The target is a DUF4369 domain-containing protein: MKKFLLLFSLLIPLLGFSQEIQEDEITKTELLLELNSKLYYFHRVNGVISCSNDGKMVLNGVVIDLLNSEIGYQTSEDGQDHFIYFMTTDNSESYTFTHEGEVLFKTNNVLHPIKNQEQAVELVILFNFLKGFYTVN

The starting design is a 68-residue minibinder: SEMIDFEEFYDIFEPPMQGFPPGTLKRIKDDFDELAKENDGLLTIEEAIELFKNRFKIILESSSQQHQ

Folding the sequences together gives this model.
Amino acid sequence: MKKFLLLFSLLIPLLGFSQEIQEDEITKTELLLELNSKLYYFHRVNGVISCSNDGKMVLNGVVIDLLNSEIGYQTSEDGQDHFIYFMTTDNSESYTFTHEGEVLFKTNNVLHPIKNQEQAVELVILFNFLKGFYTVN
Amino acid sequence: SEMIDFEEFYDIFEPPMQGFPPGTLKRIKDDFDELAKENDGLLTIEEAIELFKNRFKIILESSSQQHQ
């Protein structure tokens, strides 16, 4: 009986650890679903994103390293055009554009048009939350 | 080196330009046509890449940037 209770006490910490990892993956999955839904609705075209476990995100055929990214929004001088942007923080040409399965070139920035400033701000907040899953505390 | 017209340029670079406003797309078209004048409406793939990258830089530099 007492040996069986010791086995239970050793298993409880392992289950807690596994549960925490599983909760992070569920939350990230929900965030990616929300981002894909909002990109489709705000943009109306093939804004489907995927993100690897090492923080490489594919958006509109471009592979973006989220950990090396500043994520923001901008509005044109006339107030009519709104964009979210991704820019490498070190000015490296680390984003890759792929065409038909081959890397065509590398760049240090990506823009994505958004309908209005409120929607752009919302997306920037969500993309920064996504980046946070890969950032070491 | 292989040369491309604007239709081929658009087919290659359309994914990262998805949803761009008509005015921005027109500027890209005008940039293409101006550069391609010397070669009967054609650019090398390298020229097309530089045109594309420079247009993005111009957009970023000509607007106020905000981030959180």

The site consists mostly of strands. Binder helices 1 and 3 cover target Phe97, His99, Leu104 and Phe105, and helix 3 continues over target Leu111, Phe83, Tyr85 and Gln74. A binder loop reaches target Pro113, near a polar target loop carrying Asp78, Gln80 and Asp81.

All structures and outcomes here are model predictions, and none comes from an experiment. Each trial edits the reference, meaning the best design so far, and is compared with it.

Q: What do F13I, I49L, S63M and H67N do together? Binder Phe13 and Ile49 share target Leu104 and Phe105, Ser63 meets target Gln74, and His67 has no steady partner.

A: The variant scores far below the reference and cannot be placed reliably. Losing the ring at position 13 may contribute, but no edit is isolated.

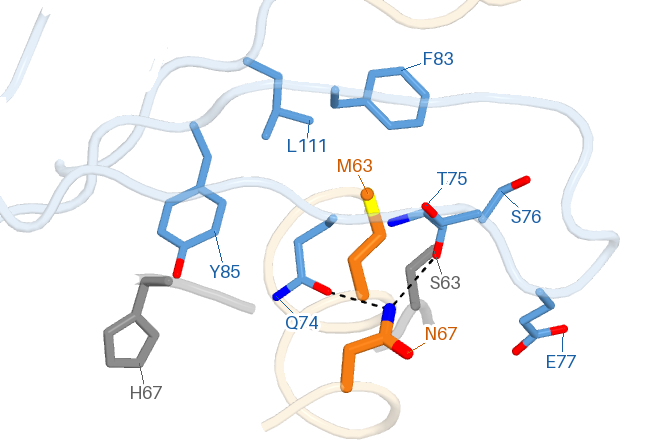
S63M and H67N near target Gln74 and Tyr85, with old side chains gray, new ones orange and target residues blue. Only one of the repeated predictions is pictured each time, with dashes for its possible hydrogen bonds; the description keeps to bonds found in a majority of the models.

Q: What follows from P21S, where the binder's loop proline only grazes target Asp81?

A: Predicted affinity rises, and the edit enters the reference. Ser21 rests against target Gln80 and hydrogen-bonds to target Asp81 through both backbone and side chain. Serine offers an amide hydrogen and a hydroxyl that proline lacks, which probably suits this acidic partner.

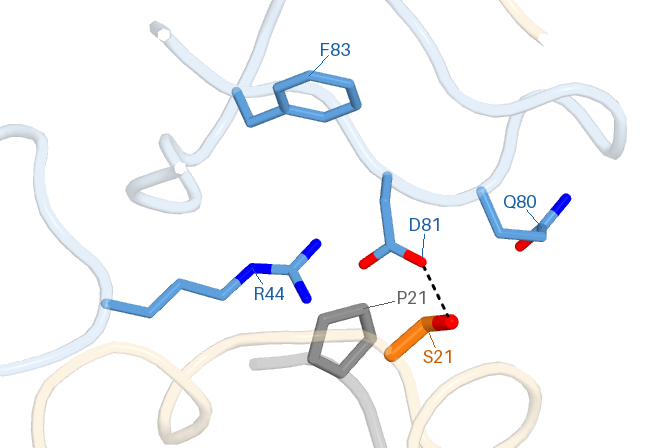
P21S beside target Gln80 and Asp81.

Q: Binder Phe20 lies against target Asp81, Leu111 and Pro113. How does F20Y fare?

A: It is inferior by the score. Tyr20 keeps target Pro113 and gains Phe83, but leaves Asp81 and Leu111. The added hydroxyl may fit this largely nonpolar patch poorly.

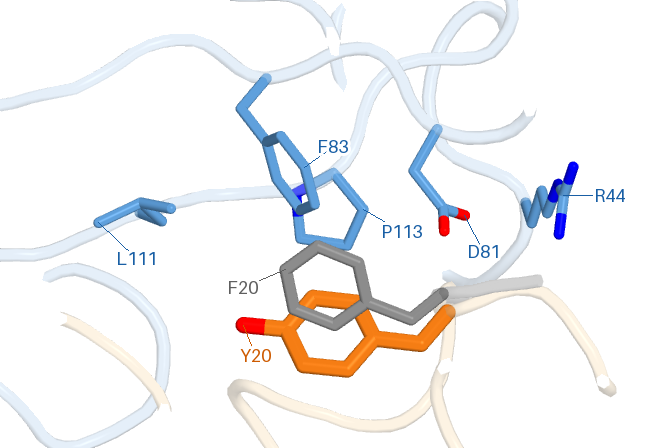
F20Y among target Phe83, Leu111 and Pro113.

Q: What about I59K with Q68F? Binder Ile59 covers target Phe83 and Leu111, while Gln68 has no lasting contact.

A: Predicted affinity falls sharply. The binder shifts, Lys59 only brushes target Gln74 and Glu77, and Phe68 finds no partner. A charge on the helix's hydrophobic face may be costly, though the edits are not tested separately.

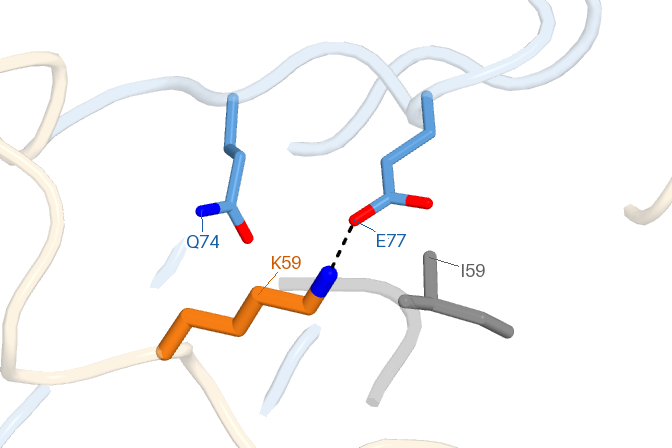
I59K near target Gln74 and Glu77, with the old binder overlaid on the new pose.

Q: Binder Phe52 leans on target Phe105. What does F52M do?

A: The edit is expected to hurt. Met52 holds no steady target contact, suggesting that a flexible chain cannot replace the packing between rings.

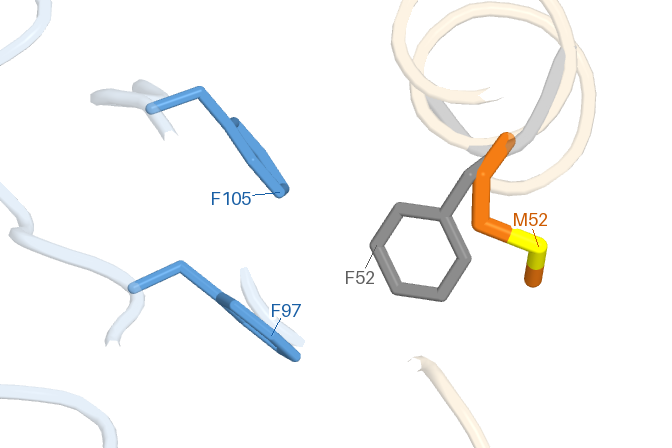
F52M beside target Phe97 and Phe105.

Q: How do G19P, S21G, R27E and Q68E fare? Binder Gly19 hydrogen-bonds to target Arg44, Ser21 to target Asp81, Arg27 forms a salt bridge with target Asp78, and Gln68 is free.

A: The set is far inferior by the score, with no dependable placement. Plausibly, proline distorts the loop, glycine gives up a hydrogen bond, and Glu27 repels target Asp78.

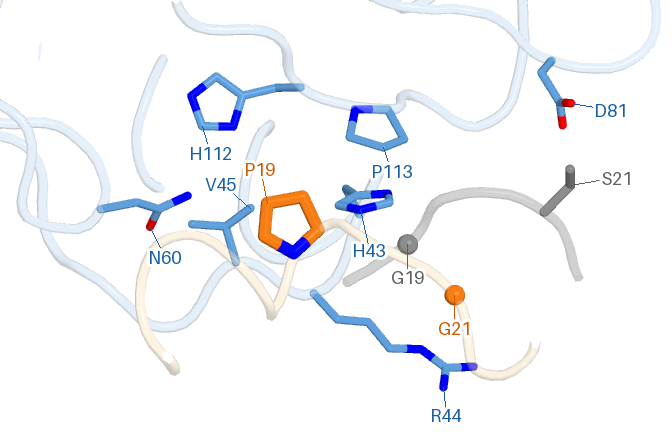
G19P and S21G near target Arg44 and Asp81.

Q: What happens with F20N, replacing the ring that meets target Asp81, Leu111 and Pro113?

A: It is predicted to destabilize the complex greatly, and no trustworthy arrangement emerges. Asparagine is probably too small and polar for this patch.

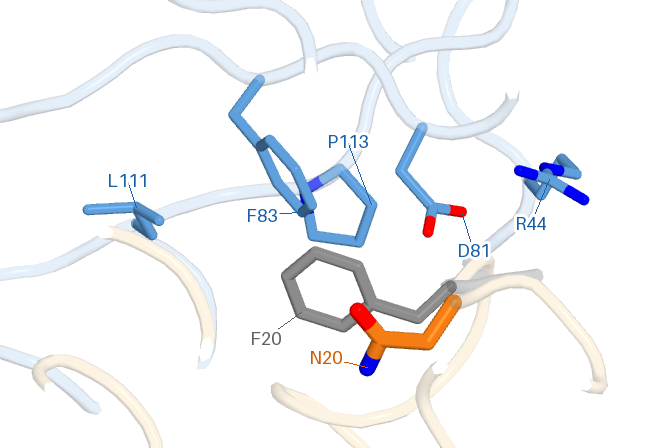
F20N with target Asp81, Leu111 and Pro113.

Q: What comes of P15Y, F52S, K53P and Q68M? Binder Pro15 touches target Asn60, Phe52 and Lys53 share target Phe105, Lys53 also pairs with target Glu93, and Gln68 is free.

A: The design scores far below the reference. In a shifted pose, Tyr15 hydrogen-bonds to target His43 and Met68 meets target Asn128, but the salt bridge and much of the packing on target Phe105 vanish. Proline may also disrupt helix 3.

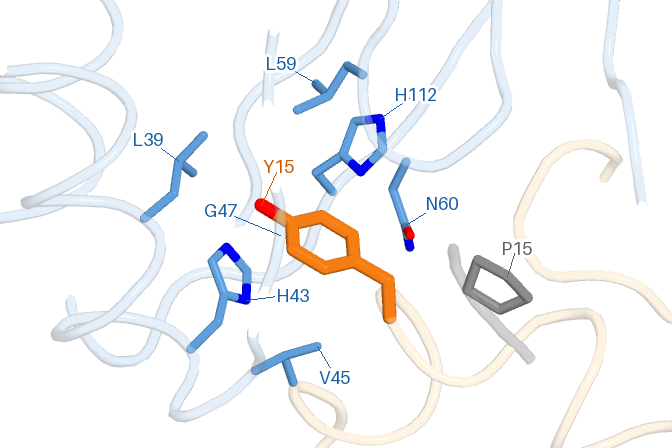
P15Y among target His43, Val45, Asn60 and His112.

Q: How about I12T, Q18E, I49E and Q66F? The old residues touch target His99, Val45, Phe105 and, faintly, Gln74, respectively.

A: Predicted affinity falls steeply, although Glu18 pairs with target Arg44 and Phe66 contacts target Gln74 and Tyr85. Binder Thr12 and Glu49 keep their partners, but likely make poorer, more polar neighbours for those rings.

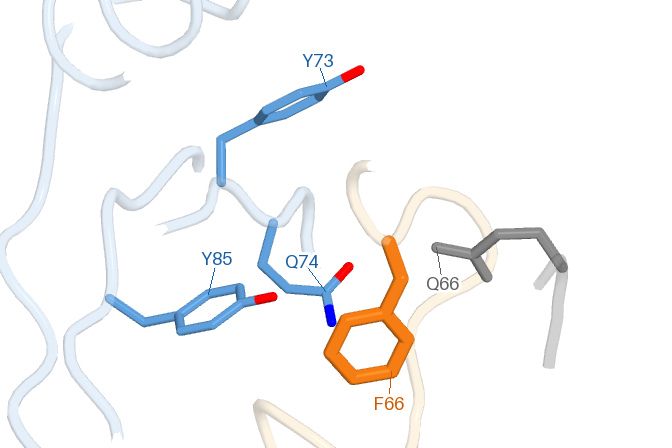
Q66F near target Gln74 and Tyr85, with the old binder overlaid on the new pose.

Q: Binder Arg27 forms a salt bridge with target Asp78. What does R27H change?

A: The score is essentially level, and the reference stays. His27 has no steady partner, so the bridge seems to contribute little.

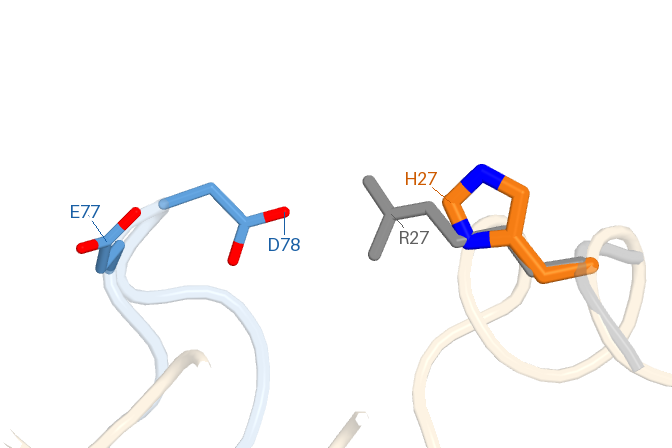
R27H near target Glu77 and Asp78.

Q: What results from Q18W, S62K, S63Y and S64Q? Binder Gln18 meets target Val45, Ser63 hydrogen-bonds to target Gln74, and the flanking serines skim target Glu77 and Gln74.

A: The combination is expected to hurt. Trp18 reaches target Arg44 and Gln64 target Met87, while Lys62 is unengaged. Tyr63 still touches target Gln74 but loses the hydrogen bond, and may be too bulky there.

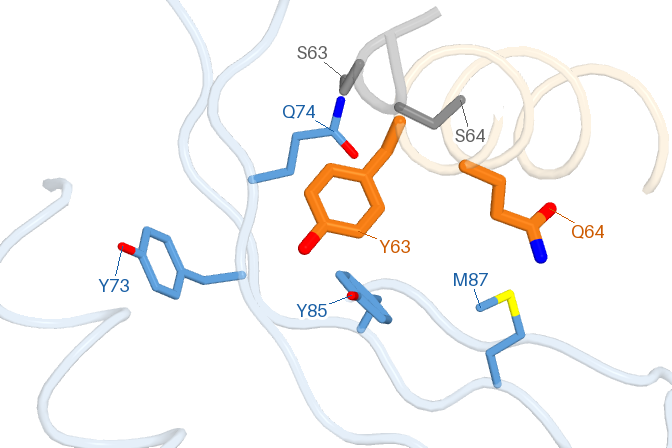
S63Y and S64Q near target Gln74 and Met87, with the old binder overlaid on the new pose.

Q: Binder Pro16 sits against target Phe97. How does P16E fare?

A: It scores far below the reference. Glu16 contacts target Leu111 instead, and binder Ile59 loses that partner. A looser loop and a charge on nonpolar surface could both be costly.

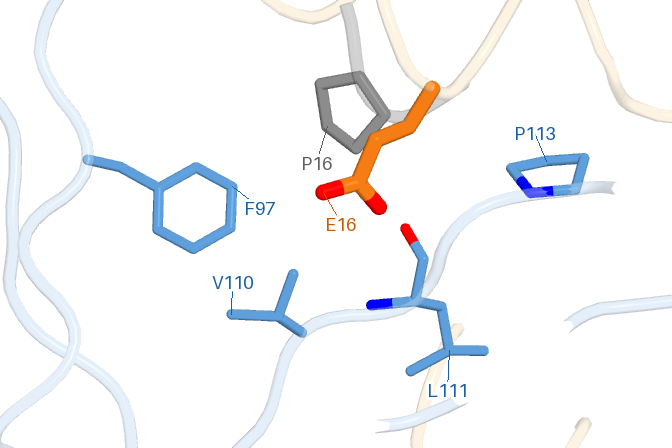
P16E near target Phe97 and Leu111.

Q: What does Q68E do at the binder's unengaged terminus?

A: Predicted affinity is about unchanged, and the edit is not kept. Glu68 also lacks a partner, so its charge probably matters little.

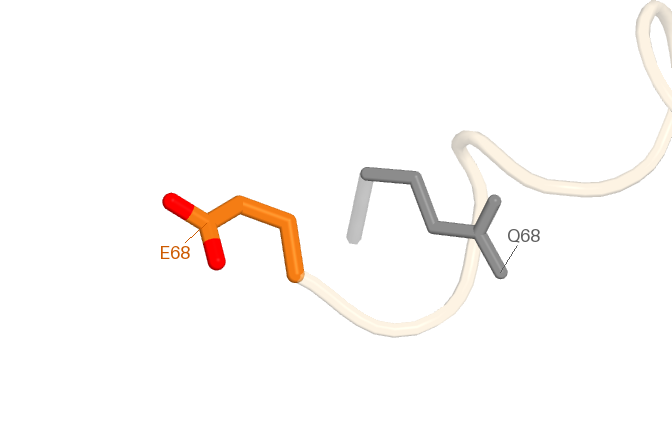
Q68E, with the old binder overlaid on the new pose and no target residue close enough to draw.

Q: What about Q18W, F20L, L60S and S63H? Binder Gln18 touches target Val45, Phe20 the patch around target Pro113, Leu60 target Tyr85 and Leu111, and Ser63 target Gln74.

A: The variant is inferior by the score. Trp18 gains target His43 and Arg44, but Leu20 misses target Leu111, and binder Ser60 and His63 disengage. Thinner hydrophobic cover may outweigh the gains.

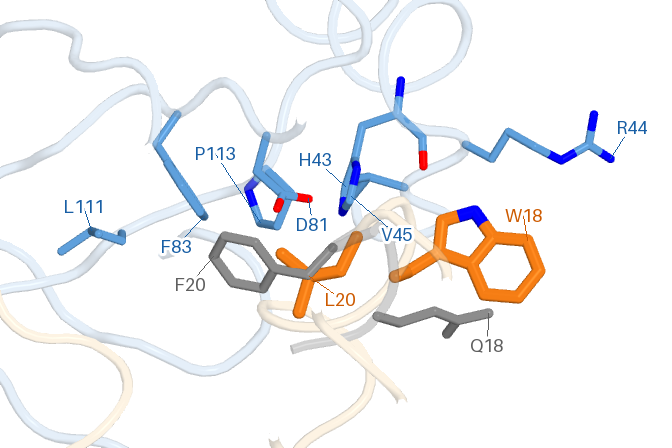
F20L and Q18W near target His43, Arg44 and Phe83.

Q: How do F13Y, T24R, F56K and I59V fare? Binder Phe13 meets target Phe97, Leu104 and Phe105, Thr24 hydrogen-bonds to target Asp81, and Phe56 and Ile59 share target Leu111.

A: They are predicted to destabilize the complex severely, leaving its geometry uncertain. Three hydrophobic residues become smaller or more polar, a plausible collective cause.

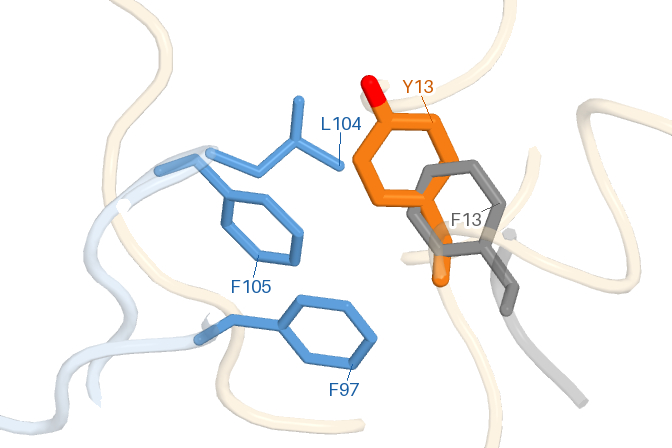
F13Y near target Phe97, Leu104 and Phe105, with the variant overlaid on the earlier pose.

Q: Binder Ile12 rests on target His99. What follows from I12N?

A: Predicted affinity falls a long way, and the binder has no reliable position. Nonpolar bulk here appears important, for the contact or for helix 1 itself.

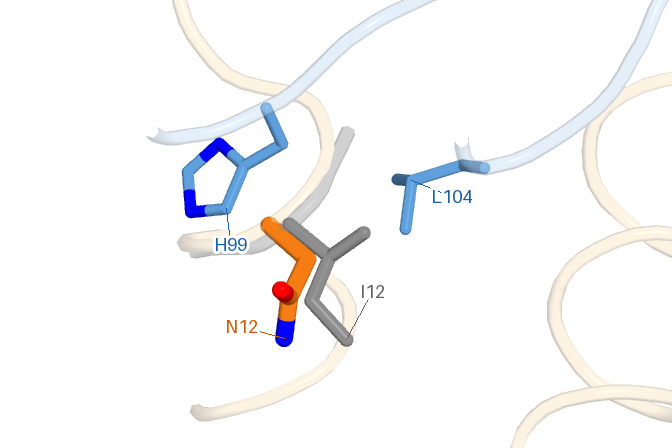
I12N beside target His99 and Leu104.

Q: What comes of F20L with K53Q? Binder Phe20 meets target Asp81, Leu111 and Pro113. Binder Lys53 pairs with target Glu93, lies along target Phe105 and Thr107, and hydrogen-bonds to the backbone of target Lys106.

A: The variant scores below the reference. Leu20 touches target Phe83 and Pro113, while Gln53 keeps only target Phe105. The smaller loop side chain and the lost salt bridge may both contribute.

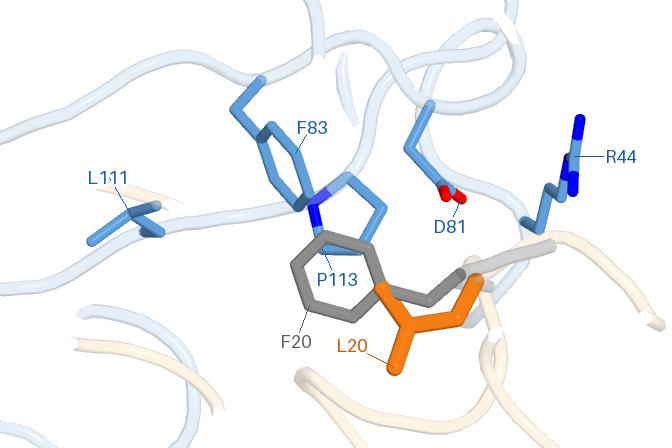
F20L near target Phe83, Leu111 and Pro113.

Q: What do F20W and H67N do? Binder Phe20 contacts target Asp81, Leu111 and Pro113, while His67 is free.

A: The pair is superior by the score and joins the reference. Trp20 keeps those partners and adds target Phe83, while Asn67 hydrogen-bonds to target Gln74. The larger ring may fill the patch better, though either edit could supply the gain.

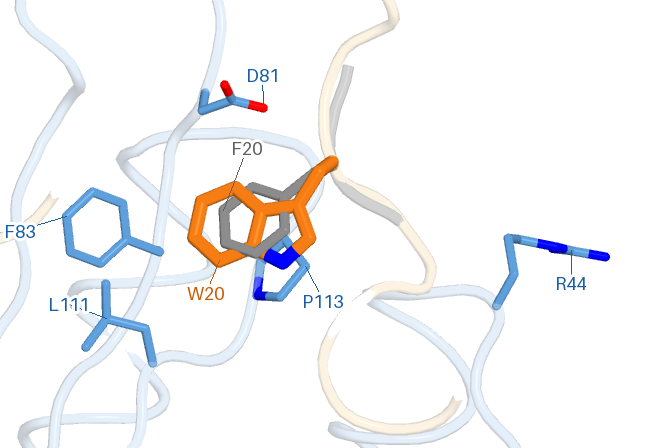
F20W among target Asp81, Phe83, Leu111 and Pro113.

Q: How about P15R, F56Q, S63A and S64M? Binder Pro15 touches target Asn60, and binder Phe56 now only skims target Asn109 and Leu111. Binder Ser63 meets target Gln74 and Phe83, while Ser64 grazes that glutamine.

A: The set is predicted to stabilize the complex and is carried forward. Arg15 has no lasting partner, but Gln56 rests on target Leu111, Ala63 keeps both neighbours, and Met64 settles against target Gln74. Helix 3 may fit more snugly, although no single edit can be credited.

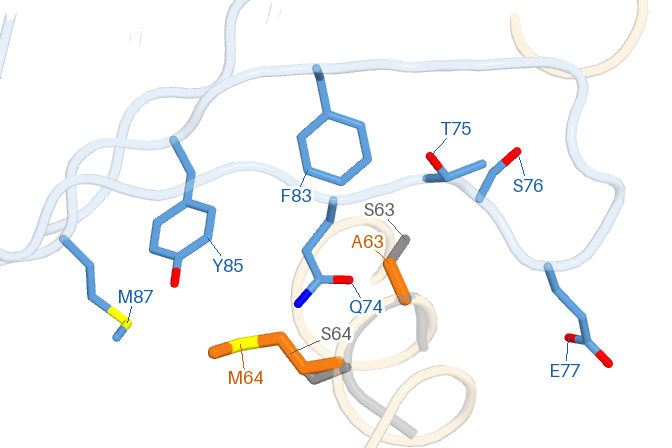
S63A and S64M near target Gln74, Phe83 and Tyr85.

The best design overall carries P15R, F20W, P21S, F56Q, S63A, S64M and H67N. It scores far above the start, and its interface is predicted with confidence.

Its sequence is: SEMIDFEEFYDIFERPMQGWSPGTLKRIKDDFDELAKENDGLLTIEEAIELFKNRQKIILESAMQQNQ

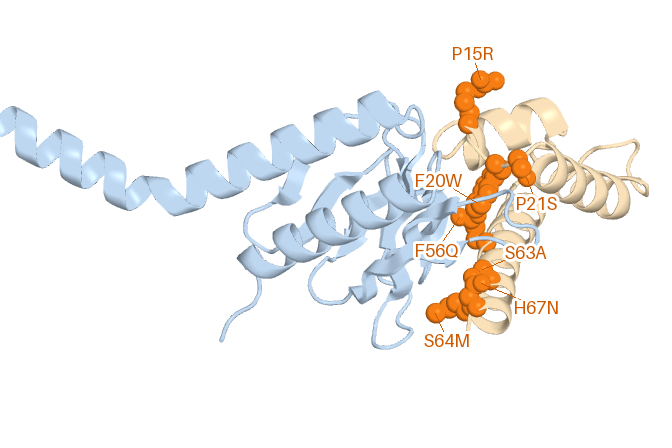
The whole final complex, with the target pale blue, the binder pale orange and side chains that differ from the start as orange spheres.

The predictions favor a binder that covers two largely nonpolar patches. Around target Phe97, His99, Leu104 and Phe105, they favor aliphatic side chains at binder positions 12, 45 and 49 and aromatic rings at 13 and 52, with single edits supporting Ile12 and Phe52. Around target Phe83, Tyr85, Leu111 and Pro113, they favor a large, mostly nonpolar ring at binder position 20, alongside Ile59 and Leu60.

At the polar rim, the clearest predicted gain comes from binder Ser21, which hydrogen-bonds to target Asp81. The best design also pairs binder Lys53 with target Glu93 and binder Asn67 with target Gln74, and keeps position 63 small, though these choices are tested only in combination. Binder positions 27 and 68 appear more tolerant.

The predictions argue against small polar residues at binder positions 12 and 20, tyrosine at 20, methionine at 52 and glutamate in place of Pro16. Less directly, they also disfavor charges at 49 and 59 and a proline within helix 3.